# Tuning a nanobody against a Roadblock/LAMTOR2 domain

The target is a Roadblock/LAMTOR2 domain-containing protein from Oceanospirillaceae, and the sequence used may be just one domain of it. The binding site combines a helical surface with a neighboring beta strand and nearby loops. All structures and outcomes here come from computational prediction, so real binding may differ.

Target sequence: MSDLLGSVDKEGLVLCSCVLKGKQVVTSSFGKKVRNHETIAKQTFSYIFLNVSKHKSKHNEAHLEIGDKRLSGFLLKADTVLVCLSDKETSVTQVRAHIKQIQSKVLQAEVERMLA

Starting nanobody: QVQLVETGGGLVQAGGSLRLSCAASGRTSGIVLMAWFRQAPGTEREFVALIFDDGDAAYADSVKGRFVISRDNDKNMAYLQMNSLKSEDTAIYYCGAQNDFGDDITIRLEELDYWGQGTQVTVSS

Predicted starting complex, target first:
């Protein structure tokens, strides 16, 4: 569990991360000081990417900025979203590039967790 | 194209309750998110709570368990029930609303599409 997000979390780029499956957080490195950000991300990205009835993003990626932080959601497959927390000043392009490099690794780990 | 009007602010003793209302008018059919923010003098606008049109809600940690957001989609209203008020809750409370996301992939919660003019809440100790 923590090893999955150990590859996603990267000092200076991704402060912490979580995986949404359906509308539930199934793994997370969000600590208590950023629990609020995790909750906001869960509700927002579930609505954007996972709402079956009304609103689906045209994109596989969305971002939510609040305060000095950014929450970035990356749709890995139909029901699975990787969420990253970064400082607002961190480059979205660099975060995206980082996630692309490890995307198959994260998805494979999630599949193995589901099958376990 | 959307106007938001907050009501329900006022002066209340610590430990008391208030209920804020936000009425949306105009072209409201595209509103997917309504939110409450607050701003005390000398501070930046602070997120309080949000609610989507399906009823999903999220709260700032500072108000969780004390404040409840709700909405009535038929009336285009959002409400903020504020219980167990503290002097730290003193602020101007703003209602915000966000249109359907369209092509925009970034949502800035402090820069929603529409904002009301605010209502003052003052909690006396």
């Amino acid at each position: 569990m923590s090893d999955l997000l150990g590859s996603v979390d990267k000092e200076g780029l991704v402060l912490c991360s979580c995986v949404l499956k359906g509308k539930q957080v199934v793994t997370s490195s969000f600590g208590k000081k950023v629990r609020n950000h995790e909750t906001i991300a869960k509700q927002t990205f579930s609505y954007i990417f996972l709402n079956v009835s009304k609103h689906k993003s045209k994109h596989n990626e969305a971002h939510l900025e609040i305060g000095d932080k950014r929450l970035s959601g990356f749709l890995l497959k139909a029901d699975t979203v990787l969420v990253c927390l970064s400082d607002k000043e961190t480059s979205v392009t660099q975060v995206r590039a980082h996630i692309k490099q490890i995307q198959s690794k994260v998805l494979q780990a999630e599949v193995e967790r589901m099958l376990a | 194209q959307v106007q938001l009007v907050e009501t329900g602010g006022g002066l209340v003793q610590a430990g008391g309750s208030l209920r804020l209302s936000c009425a949306a008018s105009g072209r409201t059919s595209g509103i997917v998110l309504m939110a409450w923010f607050r701003q005390a003098p000398g501070t930046e606008r602070e997120f309080v709570a949000l609610i989507f049109d399906d009823g999903d809600a999220a709260y700032a940690d500072s108000v969780k368990g004390r404040f409840v957001i709700s909405r009535d989609n038929d009336k285009n209203m959002a409400y903020l029930q504020m219980n167990s008020l503290k002097s730290e809750d003193t602020a101007i409370y703003y209602c915000g609303a966000q249109n359907d996301f369209g092509d925009d992939i970034t949502i800035r919660l402090e820069e929603l599409d529409y904002w009301g003019q605010g209502t003052q809440v003052t909690v006396s100790s």

Numbering runs sequentially along each chain rather than following an antibody scheme. The helical part of the site spans the target's Asn36 to Val52, and the strand runs from its Glu61 to Ile66. At the start, the nanobody's CDR1 and CDR2 face the helical surface, while CDR3 lies along the strand and pairs with it through backbone hydrogen bonds.

Every mutation is in the nanobody. Each mutant is built on, and compared with, the best design up to that point, called the template.

## CDR2 and the helical surface

The first mutant combines Phe52 to Arg and Asp56 to Glu in CDR2 with Phe101 to Ile in CDR3, and it scores far below the template. Originally, Phe52 rests against the target's Gln43, Thr44 and Tyr47, Asp56 forms a salt bridge with the target's Lys23, and Phe101 covers the target's Tyr47 and Ile48. The mutant cannot be placed reliably, so there are no new contacts to read. Losing both aromatic rings and putting a charge in place of one plausibly hurts, but the mutations cannot be separated.

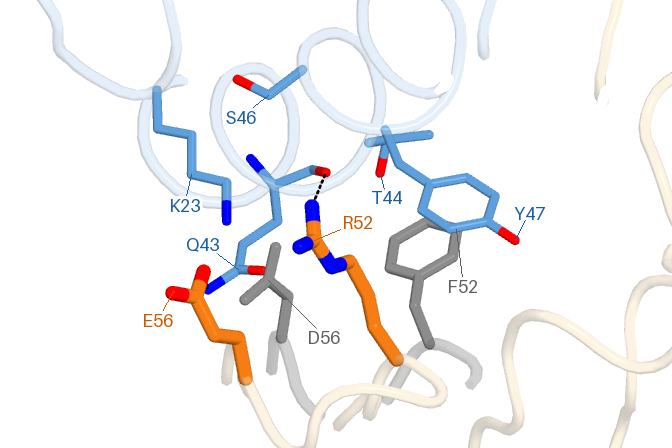
Phe52 to Arg and Asp56 to Glu near the target's Lys23, Gln43, Thr44 and Tyr47, with old side chains gray, new ones orange and target residues blue. The close-ups each come from a single predicted structure, whose polar contacts are dashed; only those that persist from model to model count as bonds in the text.

With Asp54 to Asn in CDR2, the modelled interface improves, and this becomes the template. Both side chains lie against the target's Tyr47, so the contacts do not explain the gain. Asn keeps the shape of Asp without its charge, which may be more comfortable beside an aromatic ring and the nanobody's own Asp53 and Asp56.

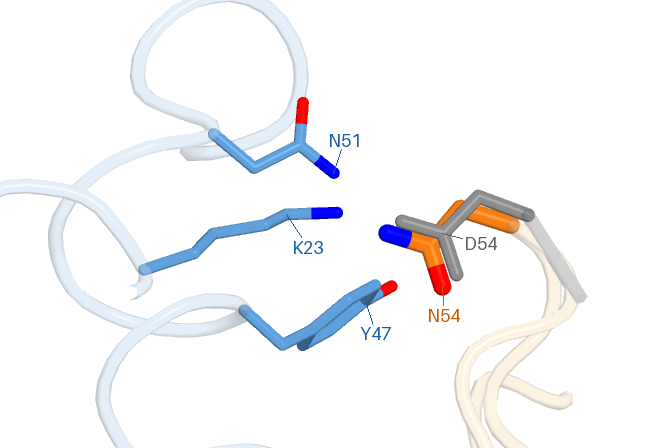
Asp54 to Asn, shown with the target's Lys23, Tyr47 and Asn51.

## CDR3 between helix and strand

Phe101 to Leu together with Ile105 to His is predicted to be advantageous, and both are carried forward. Leu101 keeps the contact with the target's Ile48 but gives up Tyr47. Ile105 had touched the target's Ile48, His59 and Ala62. His105 leaves Ile48, stays against the other two and adds a hydrogen bond to His59, while its backbone remains paired with the target's His63. A ring that can both pack and hydrogen bond seems suited to this partly polar spot, although either mutation could be responsible.

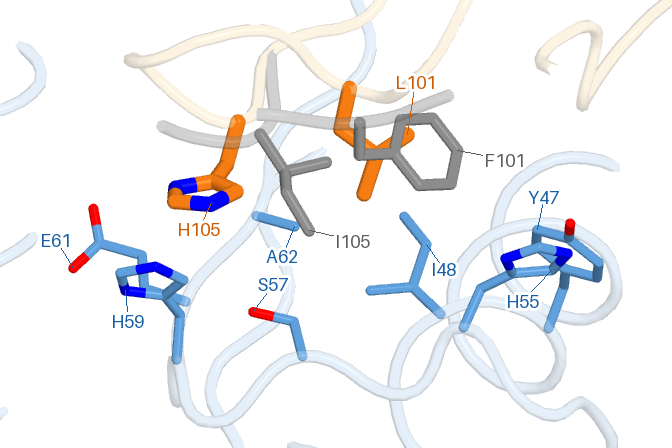
Ile105 to His and Phe101 to Leu, with the target's Tyr47, Ile48, His59 and Ala62 among the residues drawn.

Next come Leu101 to Arg and Ile107 to Val, and the modelled interface deteriorates sharply. In the template, Leu101 touches the target's Ile48, while Ile107 sits against the target's Leu64 and makes backbone hydrogen bonds with His63 and Glu65 on that strand. No dependable binding geometry emerges for the mutant. Val should still be able to pair with a strand, so a charged Arg on a hydrophobic patch is the likelier culprit, though shortening residue 107 may also matter.

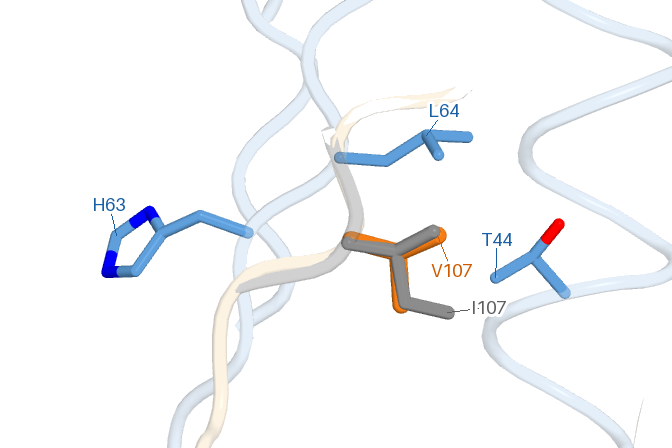
Ile107 to Val beside the target's Thr44, His63 and Leu64.

## The surface around the target's Tyr47

On its own, Phe52 to Ile in CDR2 is predicted to be highly damaging. Phe52 spans the target's Thr44 and Tyr47, whereas Ile reaches only Tyr47. The nanobody also loses the backbone hydrogen bond from Ala57 to the target's Gln43, and His105 slips off the target's Ala62. Hydrophobicity alone is evidently not enough here, and the broad, flat ring probably helps seat the nanobody on the helix.

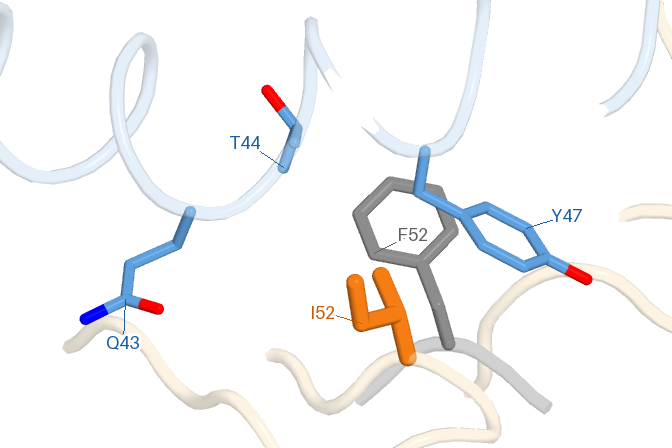
Phe52 to Ile facing the target's Gln43, Thr44 and Tyr47.

A mutant with Val32 to Trp in CDR1, plus Asp53 to Asn and Asp56 to Ser in CDR2, scores above the template and replaces it. Val32 touched only the target's Tyr47, but Trp extends across Tyr47, Ile48 and Asn51. Asn53 keeps the hydrogen bond and packing that Asp had with Tyr47. Ser56 gives up the salt bridge to the target's Lys23 and only grazes the surface.

The surroundings adjust too. Phe52 now reaches the target's Ile48, Leu101 moves from that residue to the target's Val52, and His105 trades its hydrogen bond with the target's His59 for one to the backbone of the target's Glu61. The wider coverage by Trp is an appealing explanation, but removing two negative charges could also contribute.

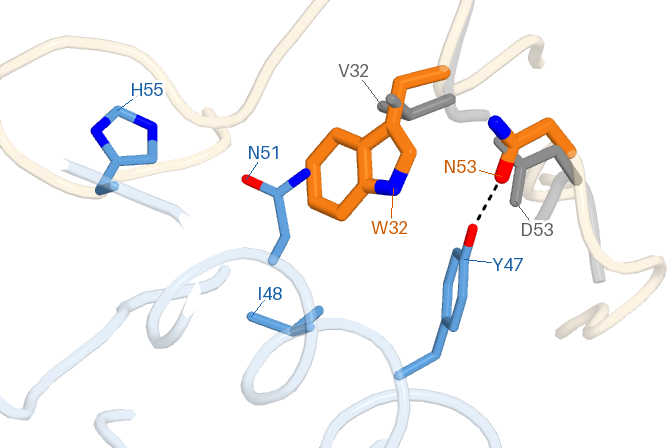
Val32 to Trp and Asp53 to Asn, with the target's Tyr47, Ile48, Asn51 and His55.

Combining Trp32 to Val, Asn53 to Asp and Ser56 to Thr gives a mutant that scores well below the template. Val32 only brushes the target's Tyr47. Asp53 retains the hydrogen bond to that residue but loses the packing, and Thr56 is as peripheral as Ser. In CDR3, Leu101 and Ile107 lose the target's Val52 and Ile48, respectively. This suggests that the reverted pair supports packing beyond its own loops, though Thr56 may share the blame.

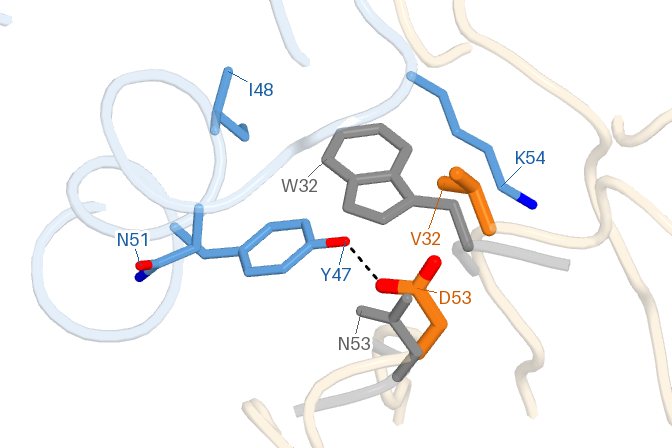
Trp32 to Val and Asn53 to Asp near the target's Tyr47, Ile48, Asn51 and Lys54.

The modelled interface deteriorates greatly with Gly102 to Leu in CDR3. Gly102 makes only glancing contact with the target's His55, and Leu finds no lasting partner. Meanwhile Trp32, Phe52 and Asn53 lose packing against the target's Asn51, Ile48 and Tyr47, respectively, although His105 regains its hydrogen bond to the target's His59. Glycine allows backbone angles that other residues resist, so it may be needed to shape the loop.

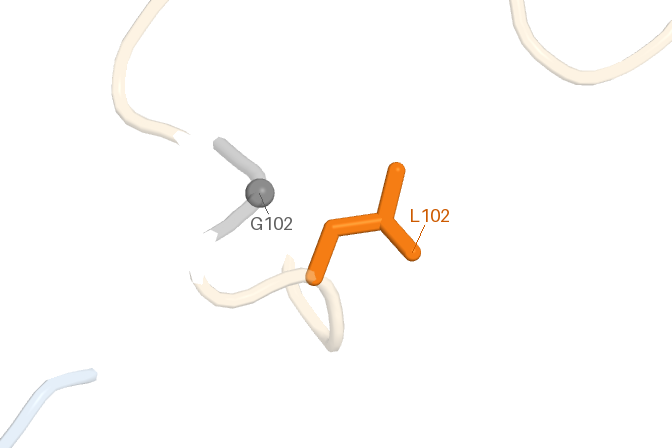
Gly102 to Leu, with no target residue near enough to be drawn.

Asn54 to Phe with Ala58 to Asn, both in CDR2, is predicted to be very damaging. Phe54 adds the target's Ile48 and Asn51 to the existing Tyr47 contact, and Asn58 touches the target's Ile40 as Ala did. However, Trp32 and Phe52 both come off Tyr47, and the framework's Phe47 leaves the target's Ile66. The new ring may compete for surface that Trp32 already covers, and a polar Asn may suit Ile40 poorly. A residue can gain contacts while the design as a whole loses.

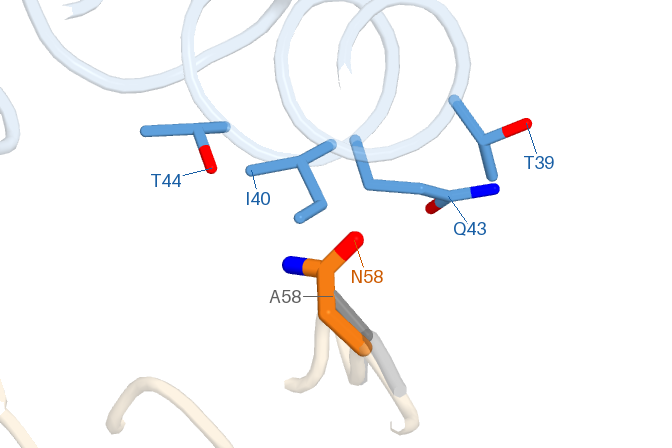
Ala58 to Asn next to the target's Thr39, Ile40, Gln43 and Thr44.

Asn54 to Lys with Leu101 to Ile is predicted to be tolerated, scoring about level with the template, which stays unchanged. Lys54 still lies against the target's Tyr47. Ile101 keeps the target's Val52 and adds packing and a backbone hydrogen bond with its Asn51, while Ser56 gains hydrogen bonds to the target's Lys23 and Gln43. In exchange, Trp32 and Asn53 lose their respective packing and hydrogen bond with Tyr47, and Phe52 leaves the target's Ile48. The gains and losses appear to cancel.

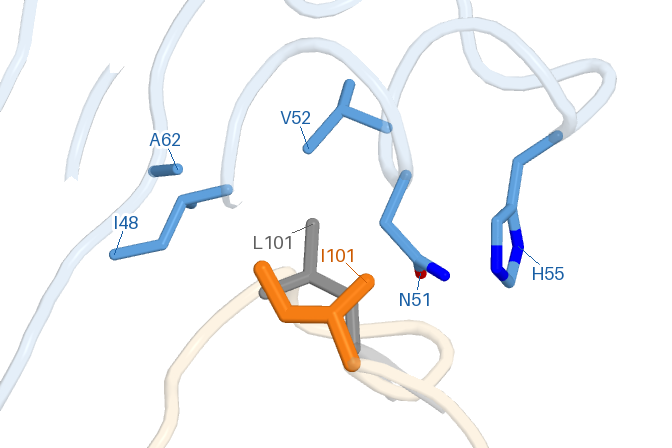
Leu101 to Ile among the target's Ile48, Asn51, Val52, His55 and Ala62.

Another mutant carries Trp32 to Val, Ser56 to Thr and, in CDR3, Asn99 to Asp. It scores far below the template. Val32 has no persistent contact where Trp covered the helix, Thr56 merely skims the target, and residue 99 engages it in neither form. Asn53 loses its packing against the target's Tyr47, and Leu101 leaves the target's Val52. Keeping Asn53 does not rescue the design, which points toward the missing Trp without clearing the other mutations.

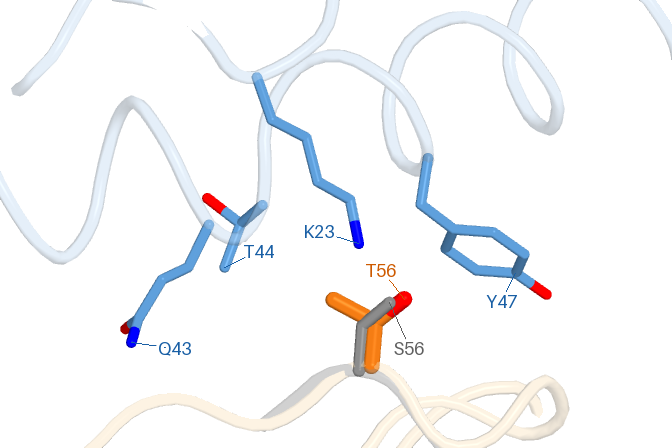
Ser56 to Thr, shown with the target's Lys23, Gln43, Thr44 and Tyr47.

## The strand edge

The single CDR3 mutation Arg108 to Tyr makes the modelled interface deteriorate badly. Arg108 forms a salt bridge with the target's Glu65, while Tyr can only lean against it. Farther away, Asn53 and Ala58 lose packing with the target's Tyr47 and Ile40. The simplest reading is that this acidic residue calls for a positive partner.

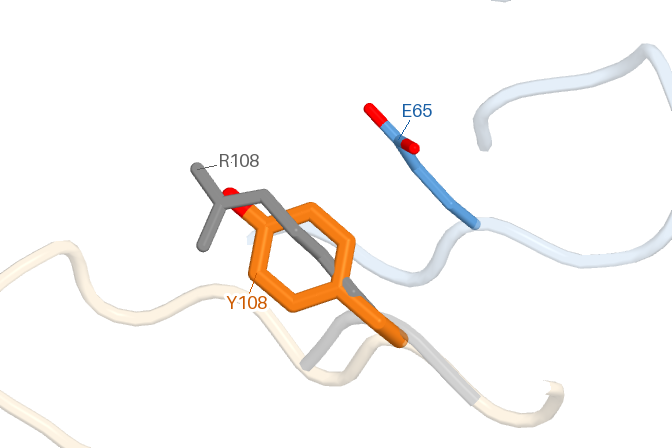
Arg108 to Tyr opposite the target's Glu65.

His105 to Asp, Ile107 to Pro and Glu110 to Ser, all in CDR3, are together predicted to be severely damaging. In the template, the backbones of His105 and Ile107 pair with the target's strand, and Glu110 touches the target's Ile66 and hydrogen bonds to the backbone of its Gly67. The mutant's position on the target is too uncertain to interpret. Proline lacks the backbone NH needed for pairing, making it a strong suspect. Asp105 would also put a negative charge near the target's Glu61.

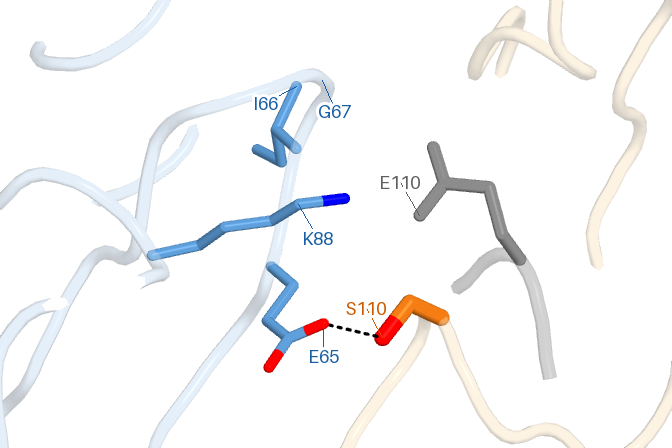
Glu110 to Ser near the target's Glu65, Ile66, Gly67 and Lys88.

A CDR3 mutant with Leu101 to Asp, Leu109 to Pro and Glu110 to Asp scores far below the template. Leu101 normally contacts the target's Val52, and Leu109 sits against the target's Leu64 and Ile66 while hydrogen bonding to the backbone of its Glu65. No credible complex is predicted for the mutant. Proline could break the pairing, Asp101 brings charge to a hydrophobic contact, and Asp110 may be too short to reach the target's Gly67. None is tested alone.

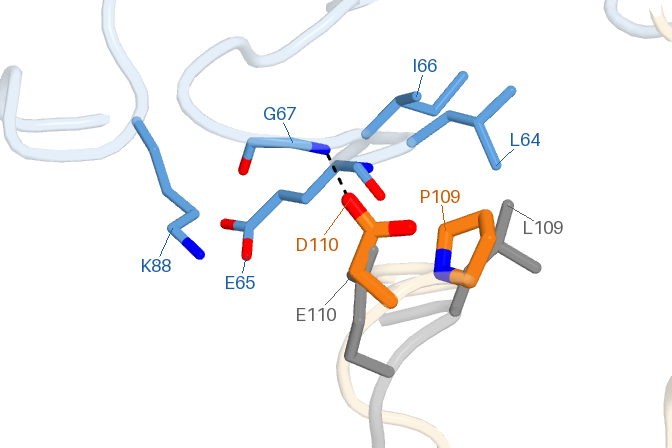
Leu109 to Pro and Glu110 to Asp along the target's Leu64, Glu65, Ile66 and Gly67.

## CDR1 against the helix

With Trp32 to Ile alone, the modelled interface deteriorates. Where Trp lies across the target's Tyr47, Ile48 and Asn51, Ile makes only faint contact with Tyr47 and Asn51, and Asn53 loses its packing against Tyr47. This isolates a contribution from Trp32 and suggests that a small branched side chain cannot span this surface.

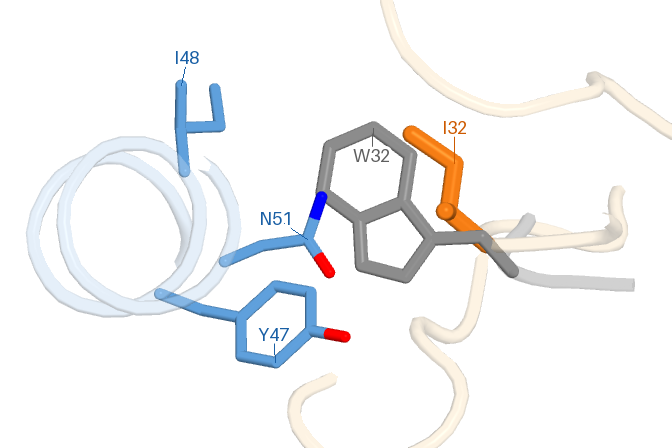
Trp32 to Ile over the target's Tyr47, Ile48 and Asn51.

## What the predictions favor

The best design is the template carrying Val32 to Trp, Asp53 to Asn, Asp54 to Asn, Asp56 to Ser, Phe101 to Leu and Ile105 to His. It scores far above the starting nanobody, and its interface is predicted with confidence.

Final nanobody: QVQLVETGGGLVQAGGSLRLSCAASGRTSGIWLMAWFRQAPGTEREFVALIFNNGSAAYADSVKGRFVISRDNDKNMAYLQMNSLKSEDTAIYYCGAQNDLGDDHTIRLEELDYWGQGTQVTVSS

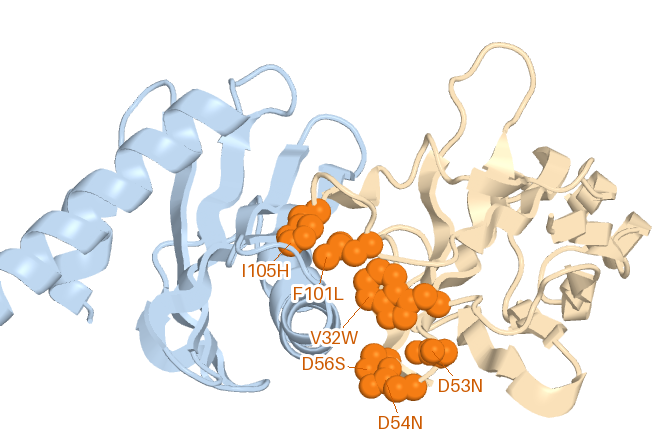
The final complex, with the target pale blue, the nanobody pale orange and the side chains that differ from the start as orange spheres.

On the helix, the predictions favor large aromatics at nanobody positions 32 and 52, covering the target's Tyr47 and Ile48. The neighboring CDR2 residues do best without their original negative charges, a preference isolated only at position 54. Position 101 suits an aliphatic residue such as Leu or Ile near the target's Val52, and position 102 favors Gly.

Along the strand, the favored design keeps the backbone pairing of nanobody residues 105, 107 and 109. It places His105 by the target's Glu61 and Ala62, hydrophobic Ile107 and Leu109 against its Leu64, Arg108 opposite its Glu65, and Glu110 within reach of its Gly67.

The predictions argue against shrinking either aromatic, putting Leu at 102 or losing the Arg108 salt bridge. Proline in the paired strand, charge at 52 or 101 and another aromatic at 54 also look best avoided, though that evidence comes only from combined mutations.